The target is YfcL, a protein from Alteromonadaceae, possibly represented here by just one domain. The site is a mostly helical surface with an adjoining loop, offering a mix of hydrophobic and charged side chains to a nanobody.

Target sequence: MCESVNSDVAKQKFDDFVDATQAYLDGVVVYGNDQELFIASYLTGHFSLVGSNALGLDDYSLAALNRYMLESLEKAYANNEVQGQDQVQVSALWQRLFVEADVLA

Starting nanobody: QVQLQESGGGLVQAGGSLRLSCAASGSIPSSNIWTWYRQAPGKQREWVATMYSNGSTLYASSVEGRFTLSRDNAKNTVYLQMNSLKPEDTAVYYCNLFQLLTEYWGQGTQVTVSS

Backbone model:
């Protein structure tokens, strides 16, 4: 009973985090200035792809989602898709959206 | 420019309850994330709980089931209801607001749980 509920709880936490993150990013599109819009839109592209891939793999771990995001951003940075202060702001935005440090321990 | 003020801390016996508040002065855009952290003496600051702009909440495993976040949007205030308190919950609790790529911190409120 508890193990089955824990698996369902993990899926619910994953879905809730995805929904909350998307709602936050959508709000920046509406209320943000040009730089905030650019940073949020850039992160949204990565988040949408990574989230879709996680669903396709049936991998509902928040730790895995974070790992996929960091890998996605690292690859983009290595290809110079964004540079300098924009990289810093993109990474900082992701770090503030993803606050579940316990998952990594 | 936003300023945060925590309140509601104090001394309580183990098993007791406290309700922390964090009130913001100034304008709060809809893209916001409210987070509580805590720091005990000699330890690193620890994430406690987060409320996202759509109302979703996420809790550290050490407090899940005992602590509850809620919000009063009319007052620009979030609350942390802390039940079944334990001595290990003793810490300074900090409120954090992140909105539109900007981070704000409160000064903290002391919570002390005696055995």

All structures and binding outcomes here are computed, with nothing measured. Numbering runs sequentially along each chain rather than following an antibody scheme. Each step edits the template, meaning the best design so far, and is compared with it.

The first edit is Leu58Met in CDR2, where the leucine only grazes target Lys13. It is predicted to improve binding greatly and enters the template. Methionine lightly touches target Phe17 and Leu62, so its flexible chain may reach a hydrophobic patch, though such faint contacts hardly explain the size of the gain.

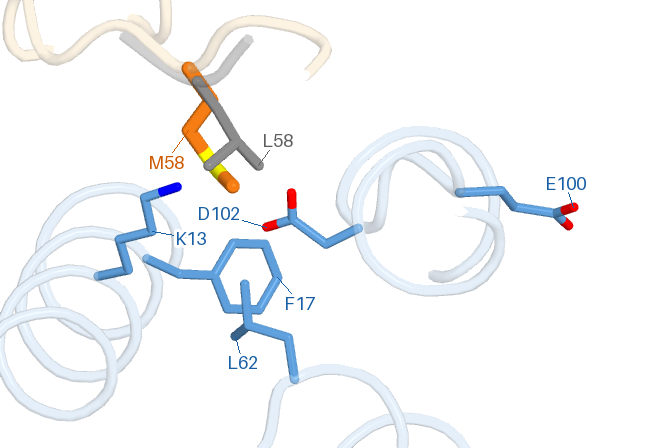
Leu58Met near target Lys13, Phe17 and Leu62, with the old side chain gray, the new one orange and target residues blue. In every panel, a dashed line is a polar contact in that particular model; some don't hold up in repeat predictions, and the text doesn't count them.

Next come Tyr52Leu in CDR2 and Leu101Tyr in CDR3. Tyr52 packs against target Phe17 and Ala20 and hydrogen-bonds to the backbone of target Leu97, while Leu101 sits against target Glu36, Ile39 and Leu93. The pair is expected to hurt badly. No reliable binding pose emerges, and either the lost ring or the added bulk could be responsible.

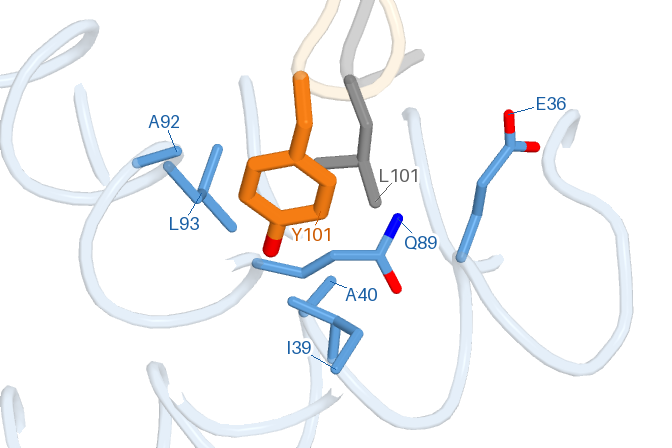
Leu101Tyr overlaid on the template's pose, near target Glu36, Ile39 and Leu93.

Tyr52His then changes that same tyrosine alone. This variant is predicted to bind worse. Histidine keeps only the contact with target Ala20, and binder Asn54 and Glu103 lose some packing too. A smaller, more polar ring probably covers target Phe17 poorly.

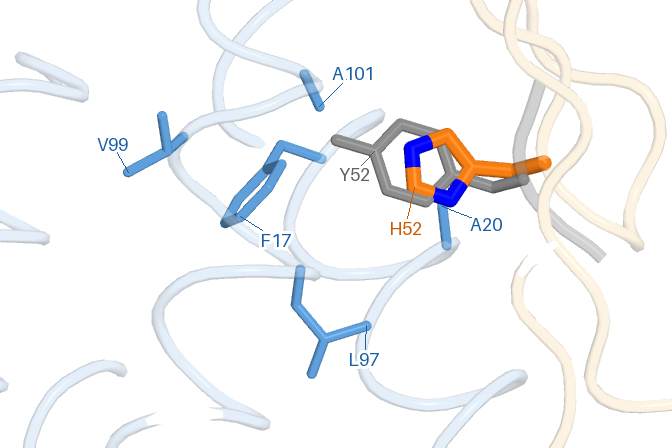
Tyr52His near target Phe17, Ala20 and Leu97.

Asn96Tyr and Leu100Phe put two rings into CDR3. Asn96 brushes target Arg96; Leu100 lies against target Val28 and Tyr31, with its backbone hydrogen-bonded to target Tyr24. A much weaker binder is expected. The model cannot place it convincingly, perhaps because one or both rings crowd the interface.

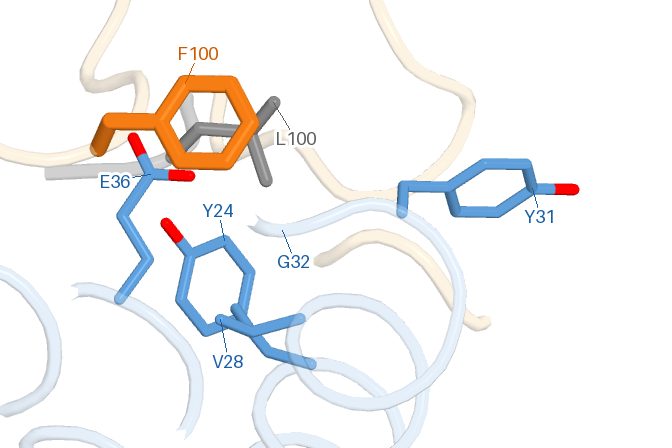
Leu100Phe overlaid on the template's pose, near target Tyr24, Val28 and Tyr31.

Met58Asn replaces the methionine that lightly touches target Phe17 and Leu62. The edit is predicted to impair binding. Asparagine only grazes target Lys13, and binder Asn54 loses target Ala23. A short polar side chain seems unable to use the hydrophobic patch.

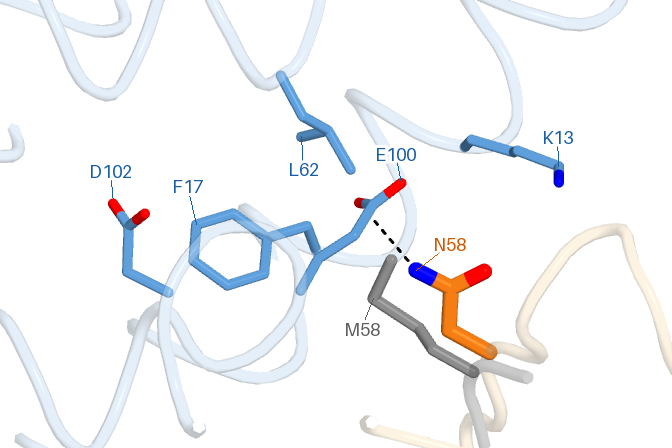
Met58Asn near target Lys13, Phe17 and Leu62.

The following step combines Ser31Trp in CDR1, Ser53Trp in CDR2 and Leu101Asn. Ser31 hydrogen-bonds to the backbone of target Tyr24 and packs on Tyr24 and Gly27. Ser53 skims target Ala23 and Tyr24, and Leu101 has its contacts around target Ile39. Together they are expected to reduce affinity sharply. With no dependable pose, oversized tryptophans and the loss of a hydrophobic leucine both remain suspects.

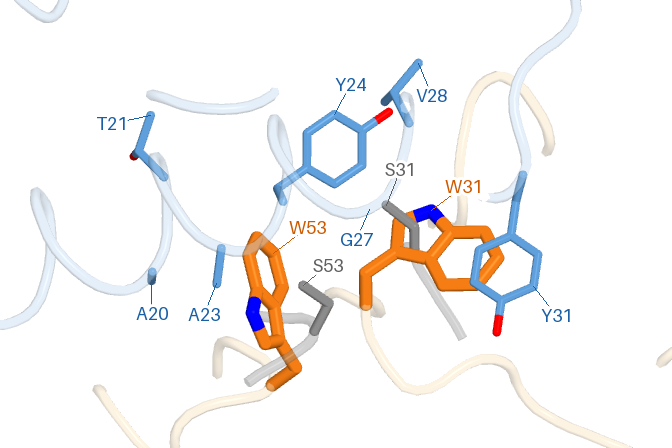
Ser31Trp and Ser53Trp near target Ala23, Tyr24 and Gly27.

Leu101Met is a gentler swap of the residue facing target Glu36, Ile39 and Leu93. It is expected to hurt. Methionine keeps all three partners and adds target Gln89, while binder Trp47 gains target Val103, so the contacts do not explain the loss. Leucine's branched, less flexible shape may simply fit better.

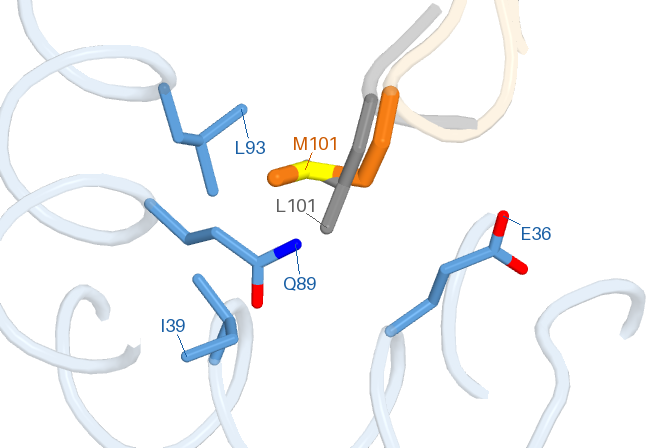
Leu101Met among target Glu36, Ile39, Gln89 and Leu93.

Ser30Tyr, Leu100Phe and Glu103Trp arrive together. Ser30 in CDR1 packs against and hydrogen-bonds to target Tyr31, which Leu100 also touches, and Glu103 in CDR3 forms a salt bridge with target Arg96. The result is predicted to bind far worse. Its placement is uncertain, but giving up a charge pair while adding three large rings is a plausible cause.

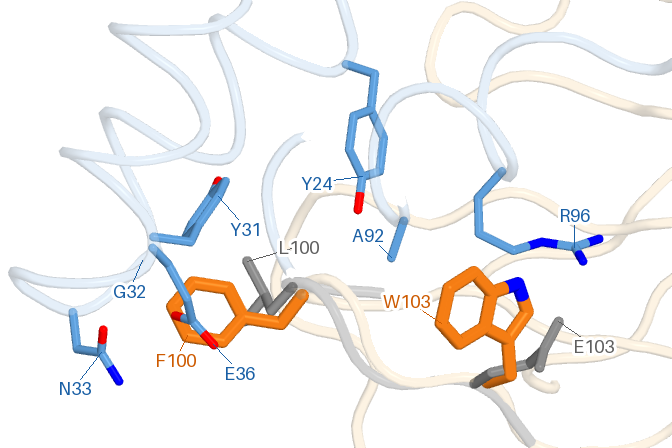
Leu100Phe and Glu103Trp overlaid on the template's pose, near target Tyr24, Tyr31 and Arg96.

Another step makes Ile33Asp, Asn54Gln and Glu103Gly. Ile33 in CDR1 rests on target Tyr24 and Leu97, Asn54 in CDR2 on target Ala20 and Ala23, and Glu103 pairs with target Arg96. These edits are predicted to impair binding severely. No trustworthy complex is found. A charge against hydrophobic surface and a missing salt bridge could each contribute.

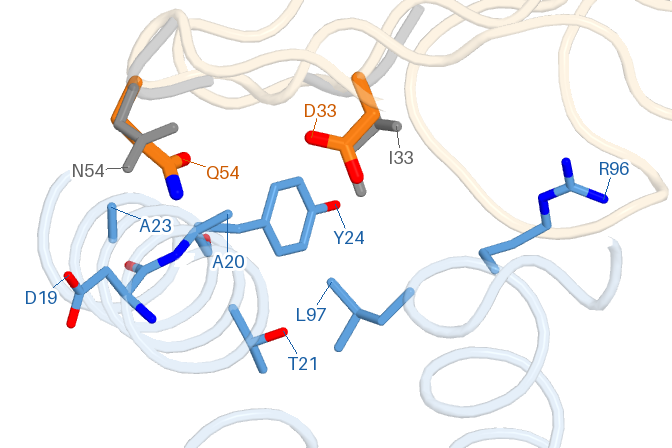
Ile33Asp and Asn54Gln overlaid on the template's pose, near target Ala20, Ala23, Tyr24 and Leu97.

Ser53Leu enlarges the serine that skims target Ala23 and Tyr24. On its own, it is expected to reduce affinity greatly. Leucine does pack against target Tyr24, so the contacts give no clear reason. The position may need a small residue to let CDR2 sit properly, which would also fit the earlier tryptophan variant.

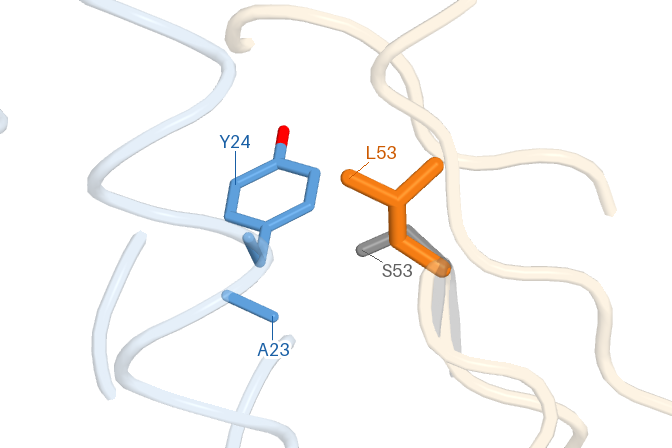
Ser53Leu beside target Ala23 and Tyr24.

Then come Ser31Thr, Ile33Phe and Glu103Gly. The first two alter residues packed on target Tyr24, and the third removes the partner of target Arg96. This design is expected to be a far weaker binder, and it has no credible pose. All three variants lacking Glu103 fare badly, which suggests the salt bridge matters, although each carries other edits.

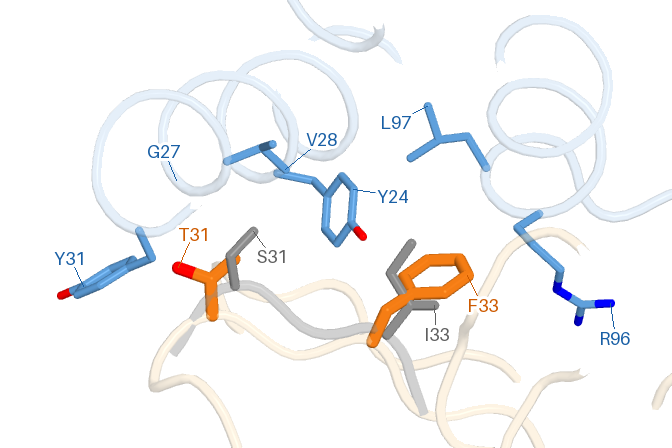
Ser31Thr and Ile33Phe overlaid on the template's pose, near target Tyr24, Gly27 and Leu97.

Thr35Gln changes a CDR1 residue with no steady target contact, and its companion Phe98Asp removes a CDR3 ring packed on target Tyr24, Leu93 and Arg96. The combination is predicted to bind worse. Aspartate hydrogen-bonds to target Tyr24 and forms a salt bridge with Arg96, while Gln35 grazes target Arg96 and Val99. Binder Leu101 gains contacts, but binder Tyr37 and Tyr52 lose their hydrogen bonds. The new polar pairings may not repay those losses and the cost of burying a charge.

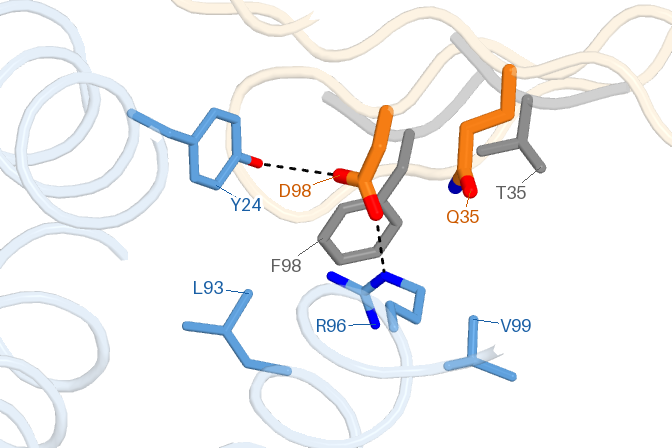
Phe98Asp and Thr35Gln near target Tyr24, Leu93, Arg96 and Val99.

Leu100Gly deletes the side chain lying against target Val28 and Tyr31. It is expected to help, and the template adopts it. The backbone hydrogen bond to target Tyr24 survives, and binder Leu101 now reaches target Gln89. Glycine probably relieves crowding or lets CDR3 bend more comfortably.

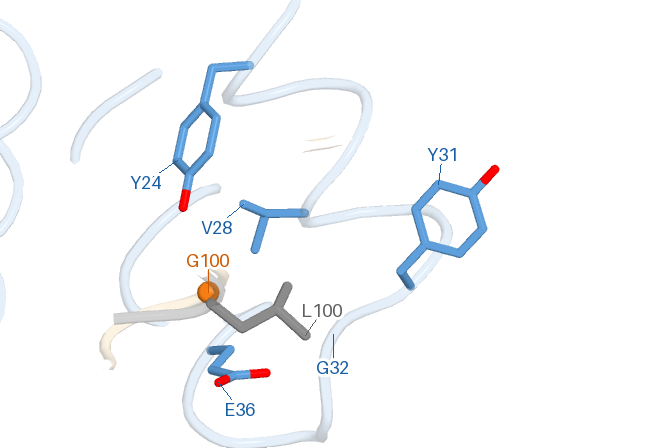
Leu100Gly near target Tyr24, Val28 and Tyr31.

Asn32Val and Phe98Leu follow. Asn32 in CDR1 brushes target Tyr24, and Phe98 packs on target Tyr24, Leu93 and Arg96. The pair is predicted to improve binding, so both are kept. Valine still only brushes target Tyr24, while leucine holds Tyr24 and Arg96 but gives up Leu93. Binder Thr35 takes over from Tyr37 in hydrogen-bonding to target Arg96, and binder Leu101 loses target Gln89. A smaller hydrophobe may let the arginine settle differently, but neither edit can be credited alone.

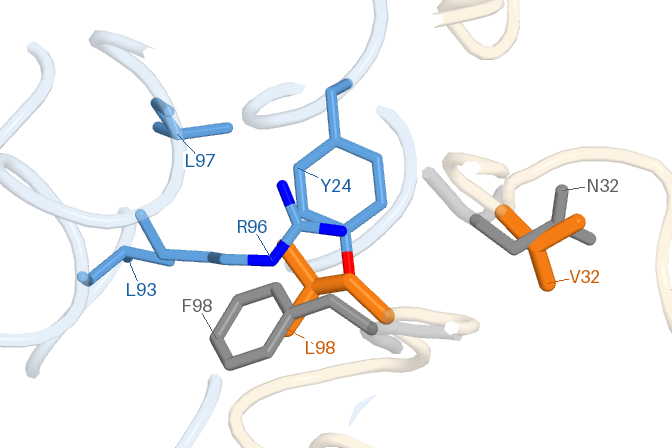
Phe98Leu and Asn32Val near target Tyr24, Leu93 and Arg96.

Gly100Asp adds a charged side chain where only the backbone bonds to target Tyr24. A much weaker binder is expected. The model finds no convincing pose. Aspartate may restrict the loop or be repelled by nearby target Glu36.

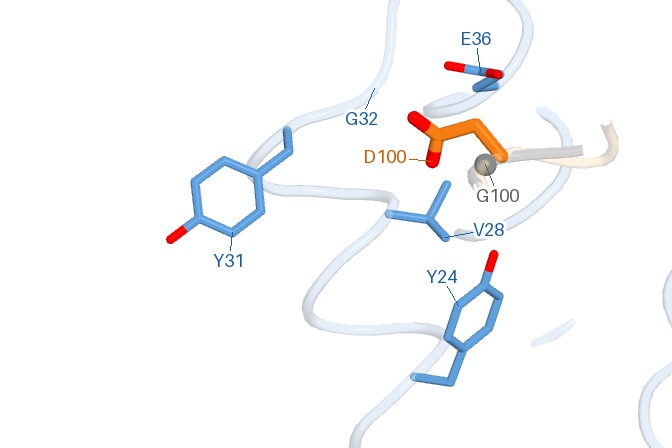
Gly100Asp overlaid on the template's pose, near target Tyr24, Val28 and Glu36.

Ser31Asn, Tyr52Phe and Ser56Val span CDR1 and CDR2. By now Ser31 only grazes target Tyr24, Gly27, Val28 and Tyr31. Tyr52 packs on target Phe17 and Ala20 and bonds to the Leu97 backbone, and Ser56 skims target Asp16 and Ala20. The trio is expected to enhance affinity and joins the template. Asparagine restores the hydrogen bond to the target Tyr24 backbone. Phenylalanine gives up the hydroxyl's bond but adds target Val99, and valine packs against target Asp16 and Ala20. Closer packing is a likely reason, though each edit's share is unknown.

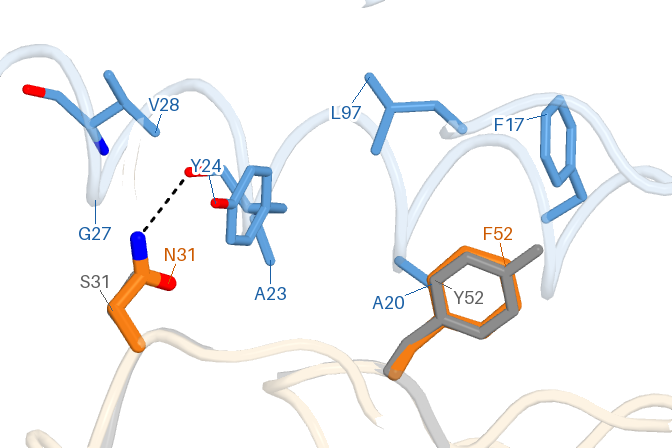
Tyr52Phe and Ser31Asn near target Phe17, Ala20, Tyr24 and Gly27.

Asn31Val replaces the asparagine that packs on target Tyr24 and Gly27 and bonds to the Tyr24 backbone. It is predicted to leave binding about the same, and asparagine stays. Valine loses the hydrogen bond but adds packing on target Tyr31, apparently an even trade.

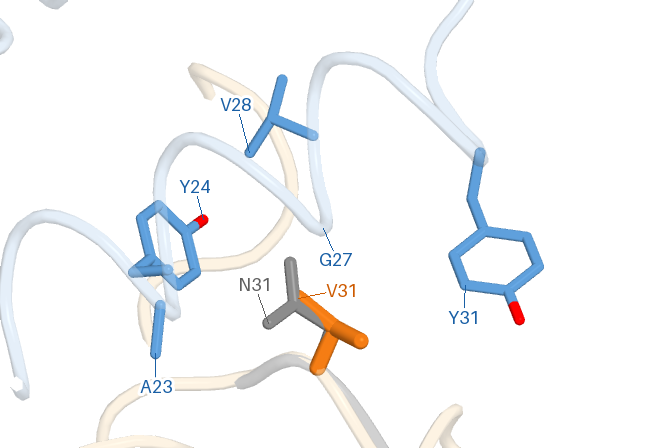
Asn31Val near target Tyr24, Gly27 and Tyr31.

The best design overall carries Ser31Asn, Asn32Val, Tyr52Phe, Ser56Val, Leu58Met, Phe98Leu and Leu100Gly. It has a confidently modelled interface and is predicted to bind far better than the starting nanobody.

Final nanobody: QVQLQESGGGLVQAGGSLRLSCAASGSIPSNVIWTWYRQAPGKQREWVATMFSNGVTMYASSVEGRFTLSRDNAKNTVYLQMNSLKPEDTAVYYCNLLQGLTEYWGQGTQVTVSS

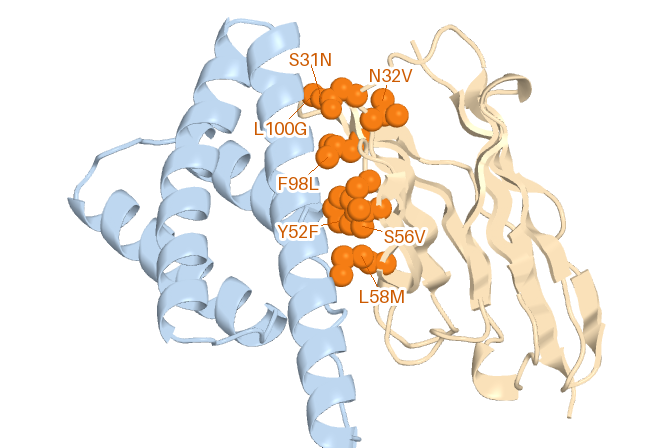
The final complex, with the target pale blue, the binder pale orange and the changed side chains as orange spheres.

The predictions favor hydrophobic cover for target Phe17, Ala20 and Val99, with a six-membered aromatic ring at binder position 52 and methionine at 58, supported by Val56 and Trp47. Around target Tyr24 they favor modest hydrophobes at binder positions 33 and 98, asparagine or valine at 31, and glycine at 100 making its bond through the backbone. Binder Leu101 suits the patch at target Ile39 and Leu93. Polar partners belong at the charged sites: binder Thr35, Asn96 and Glu103 engage target Arg96, and binder Glu64 pairs with target Lys13.

The single edits argue against histidine at binder position 52, leucine at 53, asparagine at 58, aspartate at 100 and methionine at 101. Less certainly, the combined edits warn against adding large rings to CDR1 or CDR3, putting charges on hydrophobic surface, or removing Glu103.